Biochemist: Which surface does the binder cover? The target is a rhodanese domain-containing protein from jawed vertebrates, and the design is a 70-residue minibinder.

Target: MADCLILNVFCVDSEVSYKQLKTMFPSSSIQLFDVRNPDEFEAGHIPGSTNVPLGELQEALRLSSDQFKQRFGVRAPHKEDSSIVVYCQRGRRSATALDIMWALGFSRARHYAGGYSDWVQREEQ

Starting binder: QHHHSPEELRIIGIIFAILFRRIEEDFERDLNEAENDDDTATRADDIAAVKLRREVLVTQGTIAYRRAIQ

Co-folded model of the target and the binder:
Amino acid sequence: MADCLILNVFCVDSEVSYKQLKTMFPSSSIQLFDVRNPDEFEAGHIPGSTNVPLGELQEALRLSSDQFKQRFGVRAPHKEDSSIVVYCQRGRRSATALDIMWALGFSRARHYAGGYSDWVQREEQ
Amino acid sequence: QHHHSPEELRIIGIIFAILFRRIEEDFERDLNEAENDDDTATRADDIAAVKLRREVLVTQGTIAYRRAIQ
């Protein structure tokens, strides 16, 4: 209880590497959320990601499943899901997104810390 | 319900004091890194995110503390 909250840092391997992310794409189960601003998302994003800007995230995660689907076009994440990955440009915004998700009970959420910058660099190789 | 001994309350207080101190230390480090980042394109958004993160963690820590001492 108190240990879980203290161990928000310790409860789970919180990061997904580029390589791990690439292996998840063959699966239709990944729930990949881009927490950048809409203009950043429109300028380029990881294929298959859904834009849930950081400032909207807390309210978005409190929506009913039907409302979430209506607003974002994809199924709502469930608190037990281990397939949730968030990312931003370089990892700072997604670290905050992760803490918001953990605070709301999405305890298995992870983030791609390298973000879109790392994705673009890696995909160009 | 549980009924905490004075020793248990003291230990809980120490754990949460350490938690809150770490939250503040991480905030100061992360804010400094964001403010001094050479890449300015996302600086304002990164700073805002660091501040929001502190608020979220302090709020959740306070809730957890209240539950732990009941």

Structural biologist: Mostly a target helix and the loop before it, running from a basic patch of Arg90, Arg92 and Arg93 past Thr96 to Asp99 and Ile100. The binder's second helix lies along this stretch, while its first reaches the target's Phe10. Every structure and outcome here is computed, with nothing measured in a lab.

Biochemist: If the R22K variant were built, would it beat the starting design?

Structural biologist: Probably not; they are predicted to be even. On the binder's first helix, Arg22 rests against the target's Phe10. Lysine keeps that contact, touches Val9 and hydrogen-bonds to its backbone, but these additions bring no clear gain. The start remains the incumbent, our best design so far.

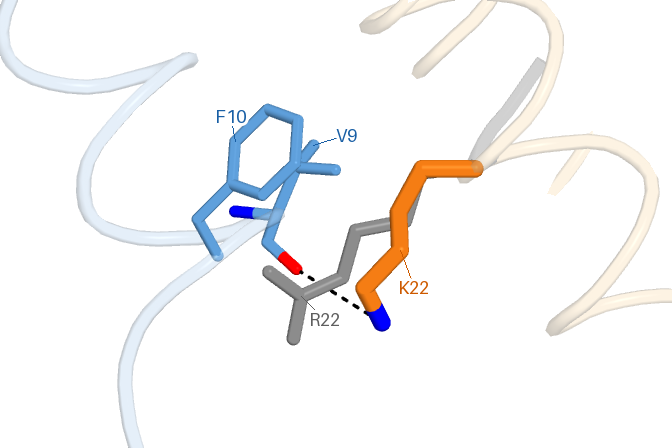
R22K beside Val9 and Phe10, with the old side chain gray, the new one orange and target residues blue. Throughout, dashed lines are the polar contacts of just the one model drawn; only those that persist from model to model count as bonds in the text.

Biochemist: How does G61L alter the interaction?

Structural biologist: It is predicted to leave it unaltered, so glycine stays. At this spot late in the second helix, neither residue makes lasting contact with the target.

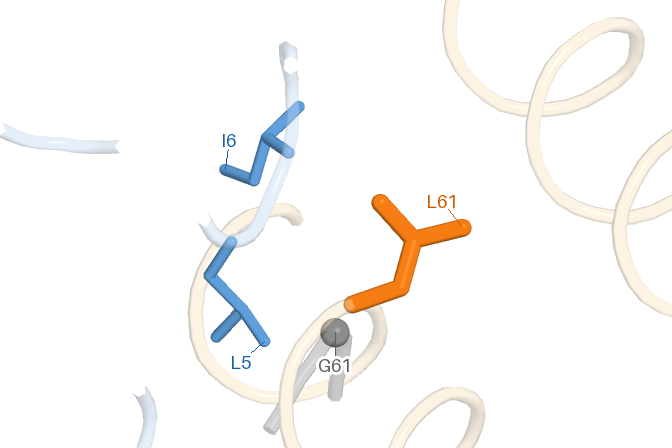
G61L with the target's Leu5 and Ile6.

Biochemist: If I introduce V56I, does binding go down?

Structural biologist: No, predicted binding goes up. Valine on the second helix touches the target's Ile100, and isoleucine reaches Asp99 too, so its extra carbon may fill the space better. Elsewhere, the binder's Ile18 gains the target's Phe10 and its Arg53 gains Ala95, while its Leu52 loses Leu54. This becomes the incumbent.

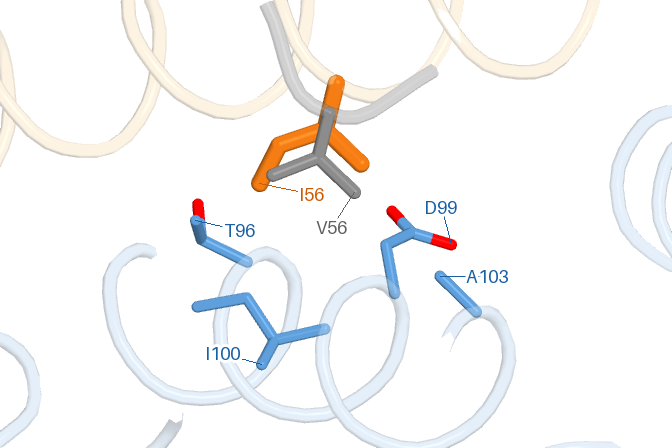
V56I with the target's Thr96, Asp99, Ile100 and Ala103.

Biochemist: Should I worry that D45E might wreck binding?

Structural biologist: Yes, binding is predicted to worsen sharply. Asp45, on the second helix, hydrogen-bonds to the target's Asn37 and forms a salt bridge with Arg93, despite the nearby Glu40. Glutamate keeps only the Asn37 bond. The charge is the same, so the extra length probably misplaces the carboxylate.

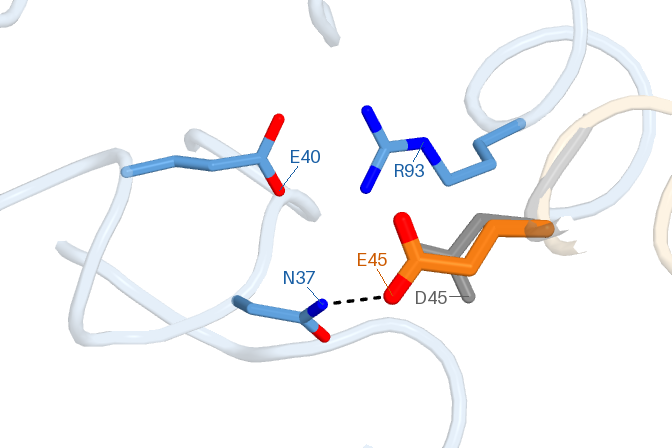
D45E with the target's Asn37, Glu40 and Arg93.

Biochemist: Is binding increased, decreased or unchanged with R22E?

Structural biologist: Decreased, in the prediction. The incumbent's Arg22 lies against the target's Val9, whereas glutamate only grazes Phe10. The binder's Ile18, Leu19 and Leu57 also lose contacts. Since lysine is tolerated, a long, positive side chain seems to suit this position.

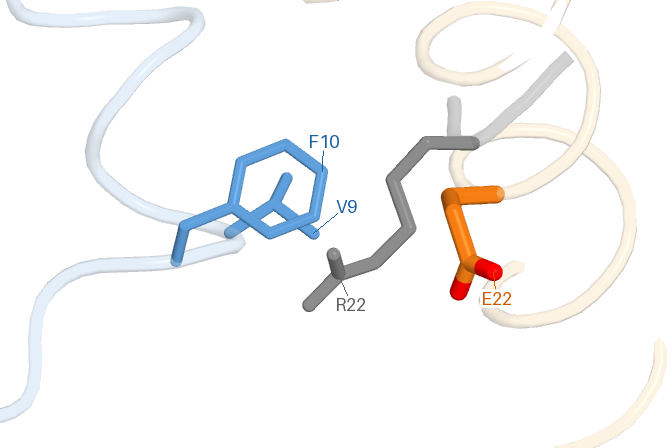
R22E with the target's Val9 and Phe10.

Biochemist: I'm thinking about L19P. Is it worth it?

Structural biologist: Probably not; binding is predicted to fall. Leu19 nestles against the target's Val9 and Phe10. Proline meets Ile6 instead, and the binder's Ile18 and Arg22 lose packing too. Lacking a backbone amide hydrogen, proline may distort the first helix.

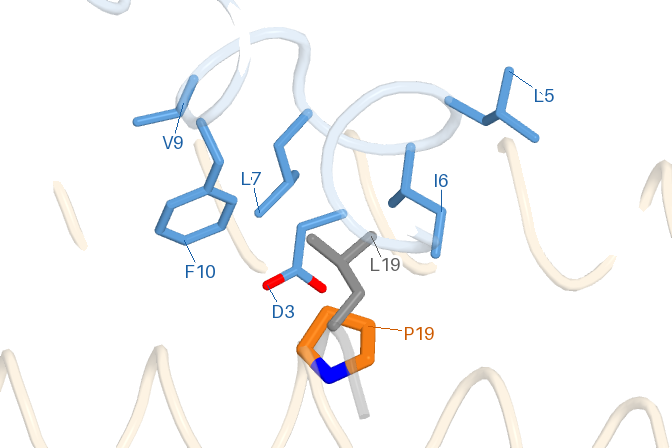
L19P with target residues including Ile6, Val9 and Phe10.

Biochemist: Would G61L, built on top of V56I, beat the incumbent?

Structural biologist: Probably not; it is predicted to fall short. Glycine brushes the target's Leu5 and leucine brushes Leu7, but the binder's Ile18 and Leu19 lose their respective holds on Phe10 and Val9. The bulk may shift the first helix here, so a mutation tolerated in one background can be costly in another.

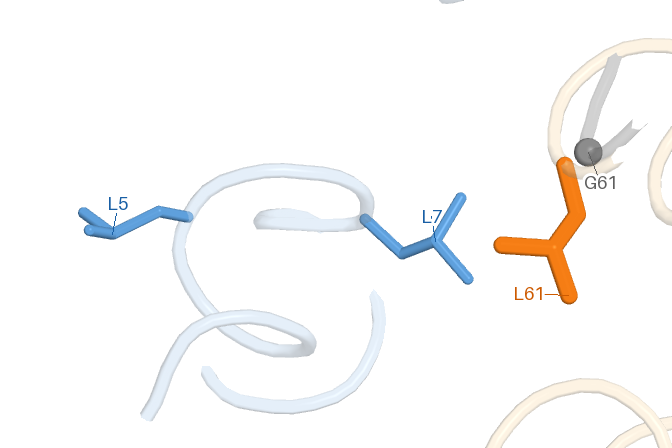
G61L with the target's Leu5 and Leu7.

Biochemist: What does D46R do to the interaction?

Structural biologist: The modelled interaction is greatly diminished. From the second helix, Asp46 forms salt bridges with the target's Arg90 and Arg93 and leans on Arg92. The variant cannot be placed reliably, so its contacts are unknown, but repulsion from three arginines is a likely cause.

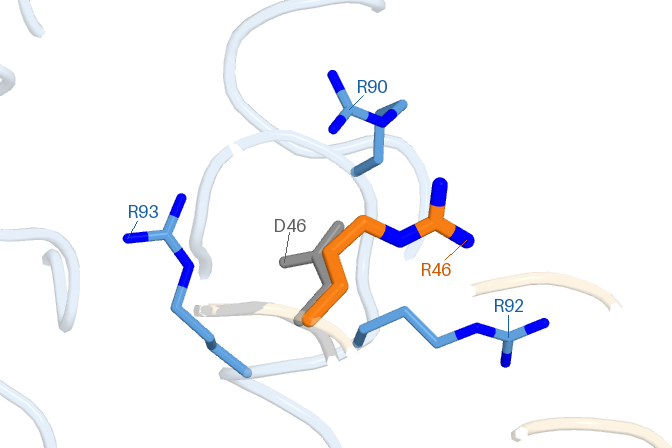
D46R laid onto the earlier design's pose, with the target's Arg90, Arg92 and Arg93.

Biochemist: Does binding drop if I introduce I15V?

Structural biologist: No, it is expected to hold steady. Neither side chain at this first-helix position engages the target consistently. The binder's Ile18 loses the target's Phe10 without evident cost, and the incumbent stands.

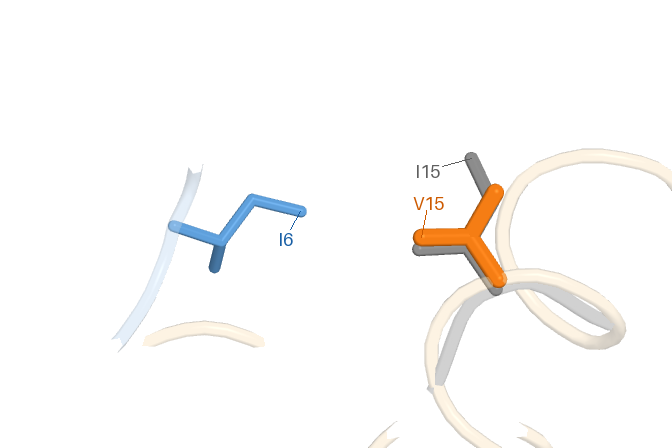
I15V with the target's Ile6.

Biochemist: Is there reason to fear that T42V harms binding?

Structural biologist: No, it is predicted to enhance it. Thr42, early in the second helix, touches the target's Gln89 and hydrogen-bonds to Arg90. Valine keeps only Gln89. The binder's Asp39 also loses Arg90, salt bridge included, while its Val50 gains Arg92. The helix may settle better, though the contacts don't readily explain the gain. T42V joins V56I in the incumbent.

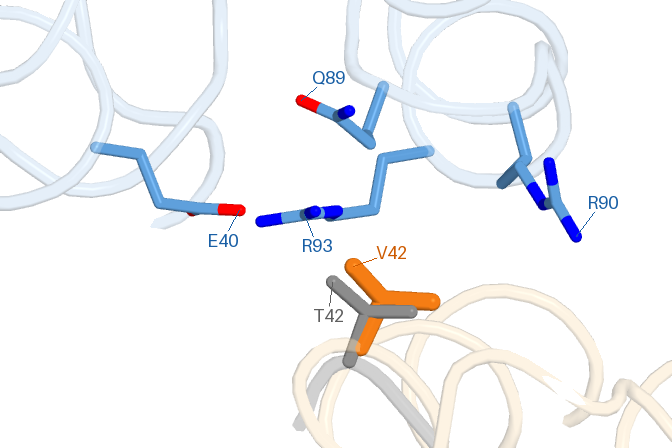
T42V with the target's Glu40, Gln89, Arg90 and Arg93.

Biochemist: How would you classify binding after A17G?

Structural biologist: Unchanged, as computed. Both alanine and glycine at this first-helix site lack stable target contacts, and the mutation isn't carried forward.

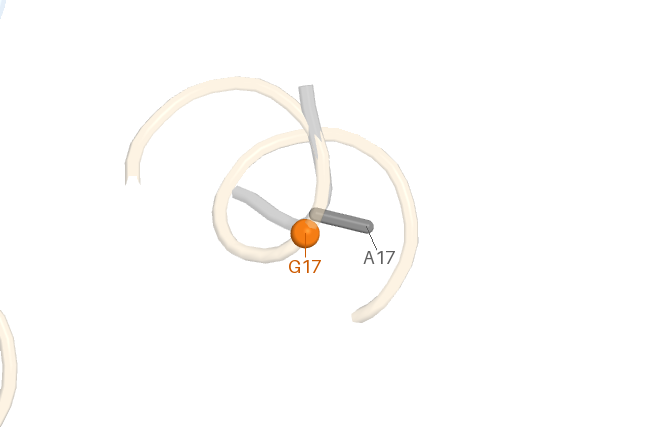
A17G, with no target residue close enough to be drawn.

Biochemist: Is A49E a worthwhile step?

Structural biologist: Probably not; predicted binding falls steeply. Ala49, midway along the second helix, sits against the target's Arg93 and makes a backbone hydrogen bond with Thr96. With glutamate, no trustworthy arrangement emerges. An acid might seem attractive near arginines, but there is probably too little room.

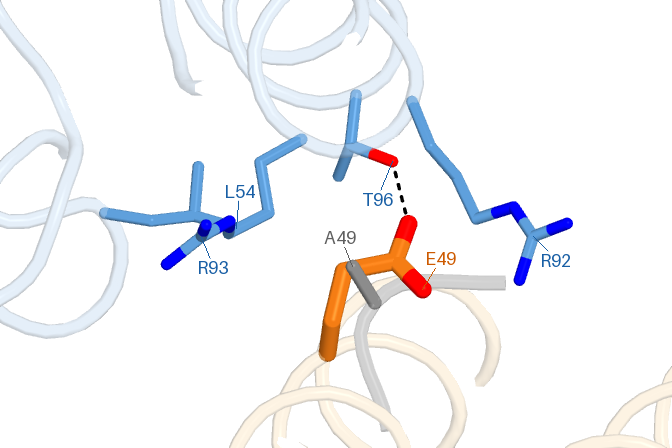
A49E with the target's Leu54, Arg92, Arg93 and Thr96.

Biochemist: Would an L57R variant outdo the incumbent?

Structural biologist: Most likely, yes, by the prediction. Leu57, on the second helix, merely touches the target's Asp99. Arginine keeps that contact, adds a salt bridge and reaches Val9, while the binder's Asp39 regains contact with Arg90. Giving the target's acid a positive partner plausibly explains the gain. The incumbent now includes L57R.

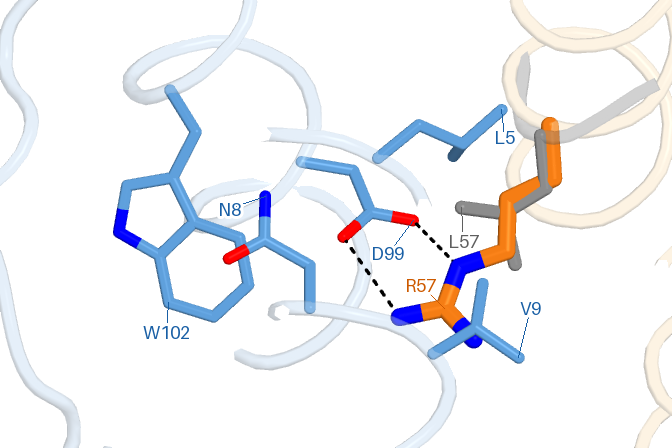
L57R with target residues including Val9 and Asp99.

Biochemist: How does A34S change the interaction?

Structural biologist: It is predicted to weaken. Ala34, late in the first helix, fits against the target's Arg92, which serine hardly reaches. The binder's Asp30 and Glu33 gain salt bridges to that arginine, but Glu33's backbone hydrogen bond and Asp37's packing there disappear, as does Leu19's contact with the target's Leu5. Close fit seems to outweigh extra charge pairs here.

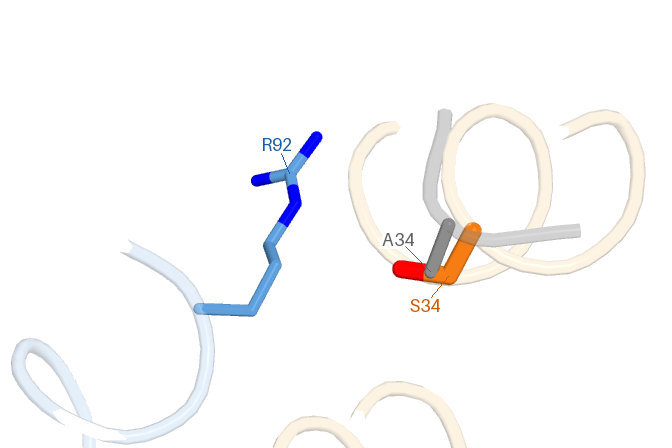
A34S with the target's Arg92.

Biochemist: If I put in D39L, does binding go down?

Structural biologist: No, predicted binding holds steady. Asp39, in the binder's connecting loop, touches the target's Arg90, and leucine touches both Arg90 and Gln89. The incumbent's aspartate makes no salt bridge, which may be why its charge is dispensable. The mutation isn't kept.

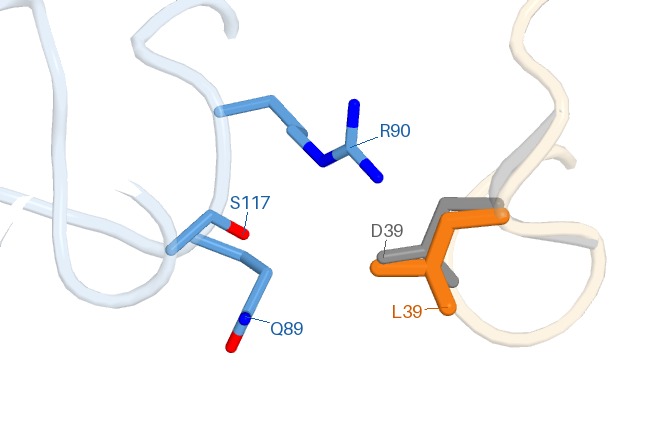
D39L with the target's Gln89, Arg90 and Ser117.

Biochemist: Should D45H worry me?

Structural biologist: Yes, binding is predicted to be far worse. Histidine retains the hydrogen bond to the target's Asn37 and contact with Arg93, but loses the salt bridge. The binder's Asp38 also loses its bridge to Arg90, and Leu19 and Asp37 lose packing. Both replacements at this position break the Arg93 pairing, which suggests it matters.

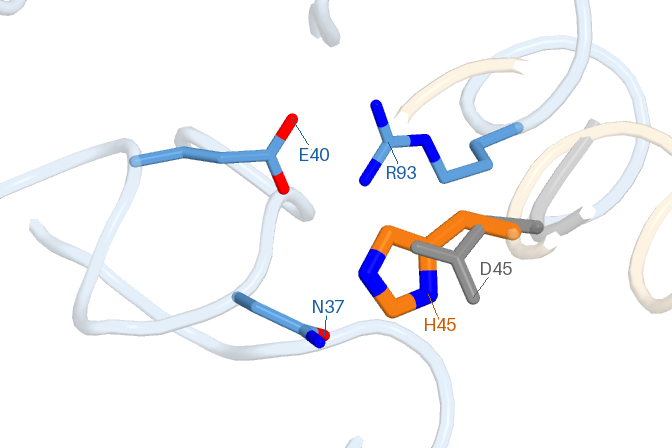
D45H with the target's Asn37, Glu40 and Arg93.

Biochemist: With R53K, is binding increased, decreased or unchanged?

Structural biologist: Unchanged, by the prediction. Arg53, on the second helix, contacts the target's Ala95 and Thr96 and forms a salt bridge with Asp99. Lysine still touches Thr96 and Asp99, without the bridge. Perhaps the binder's Arg57 satisfies that charge well enough. The incumbent stands.

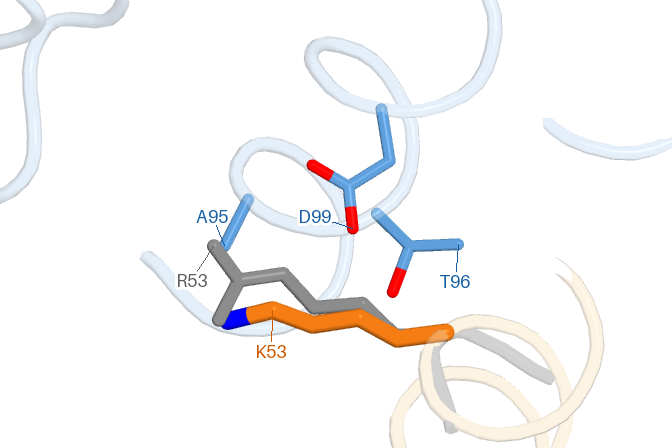
R53K with the target's Ala95, Thr96 and Asp99.

Biochemist: Which design is best overall?

Structural biologist: The one carrying V56I, T42V and L57R. It is predicted to bind far better than the start, with a confidently modelled interface.

Final binder: QHHHSPEELRIIGIIFAILFRRIEEDFERDLNEAENDDDTAVRADDIAAVKLRREIRVTQGTIAYRRAIQ

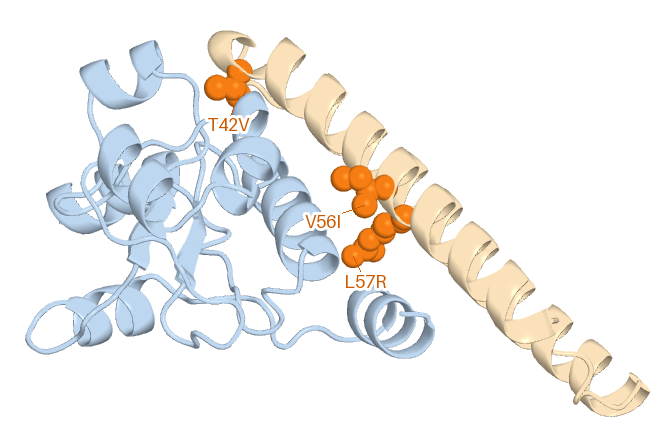
The whole final complex, with the target pale blue, the binder pale orange and the side chains changed by T42V, V56I and L57R as orange spheres.

Biochemist: So what does this target want from a binder?

Structural biologist: The predictions favor short acids at binder positions 45 and 46, facing the target's arginines, and small alanines at 34 and 49, where the fit appears close. They prefer valine at 42 beside the target's Gln89, isoleucine at 56 against Ile100, and arginine at 57 paired with Asp99. Over the target's hydrophobic Val9 and Phe10, they favor leucine at 19 and arginine or lysine at 22. Either basic residue also serves at 53.

They disfavor reversing the charge at 22 or 46, glutamate or histidine at 45, glutamate at 49, serine at 34, proline at 19 and, with Ile56 present, leucine at 61. The changes tried at 15, 17 and 39 make little predicted difference.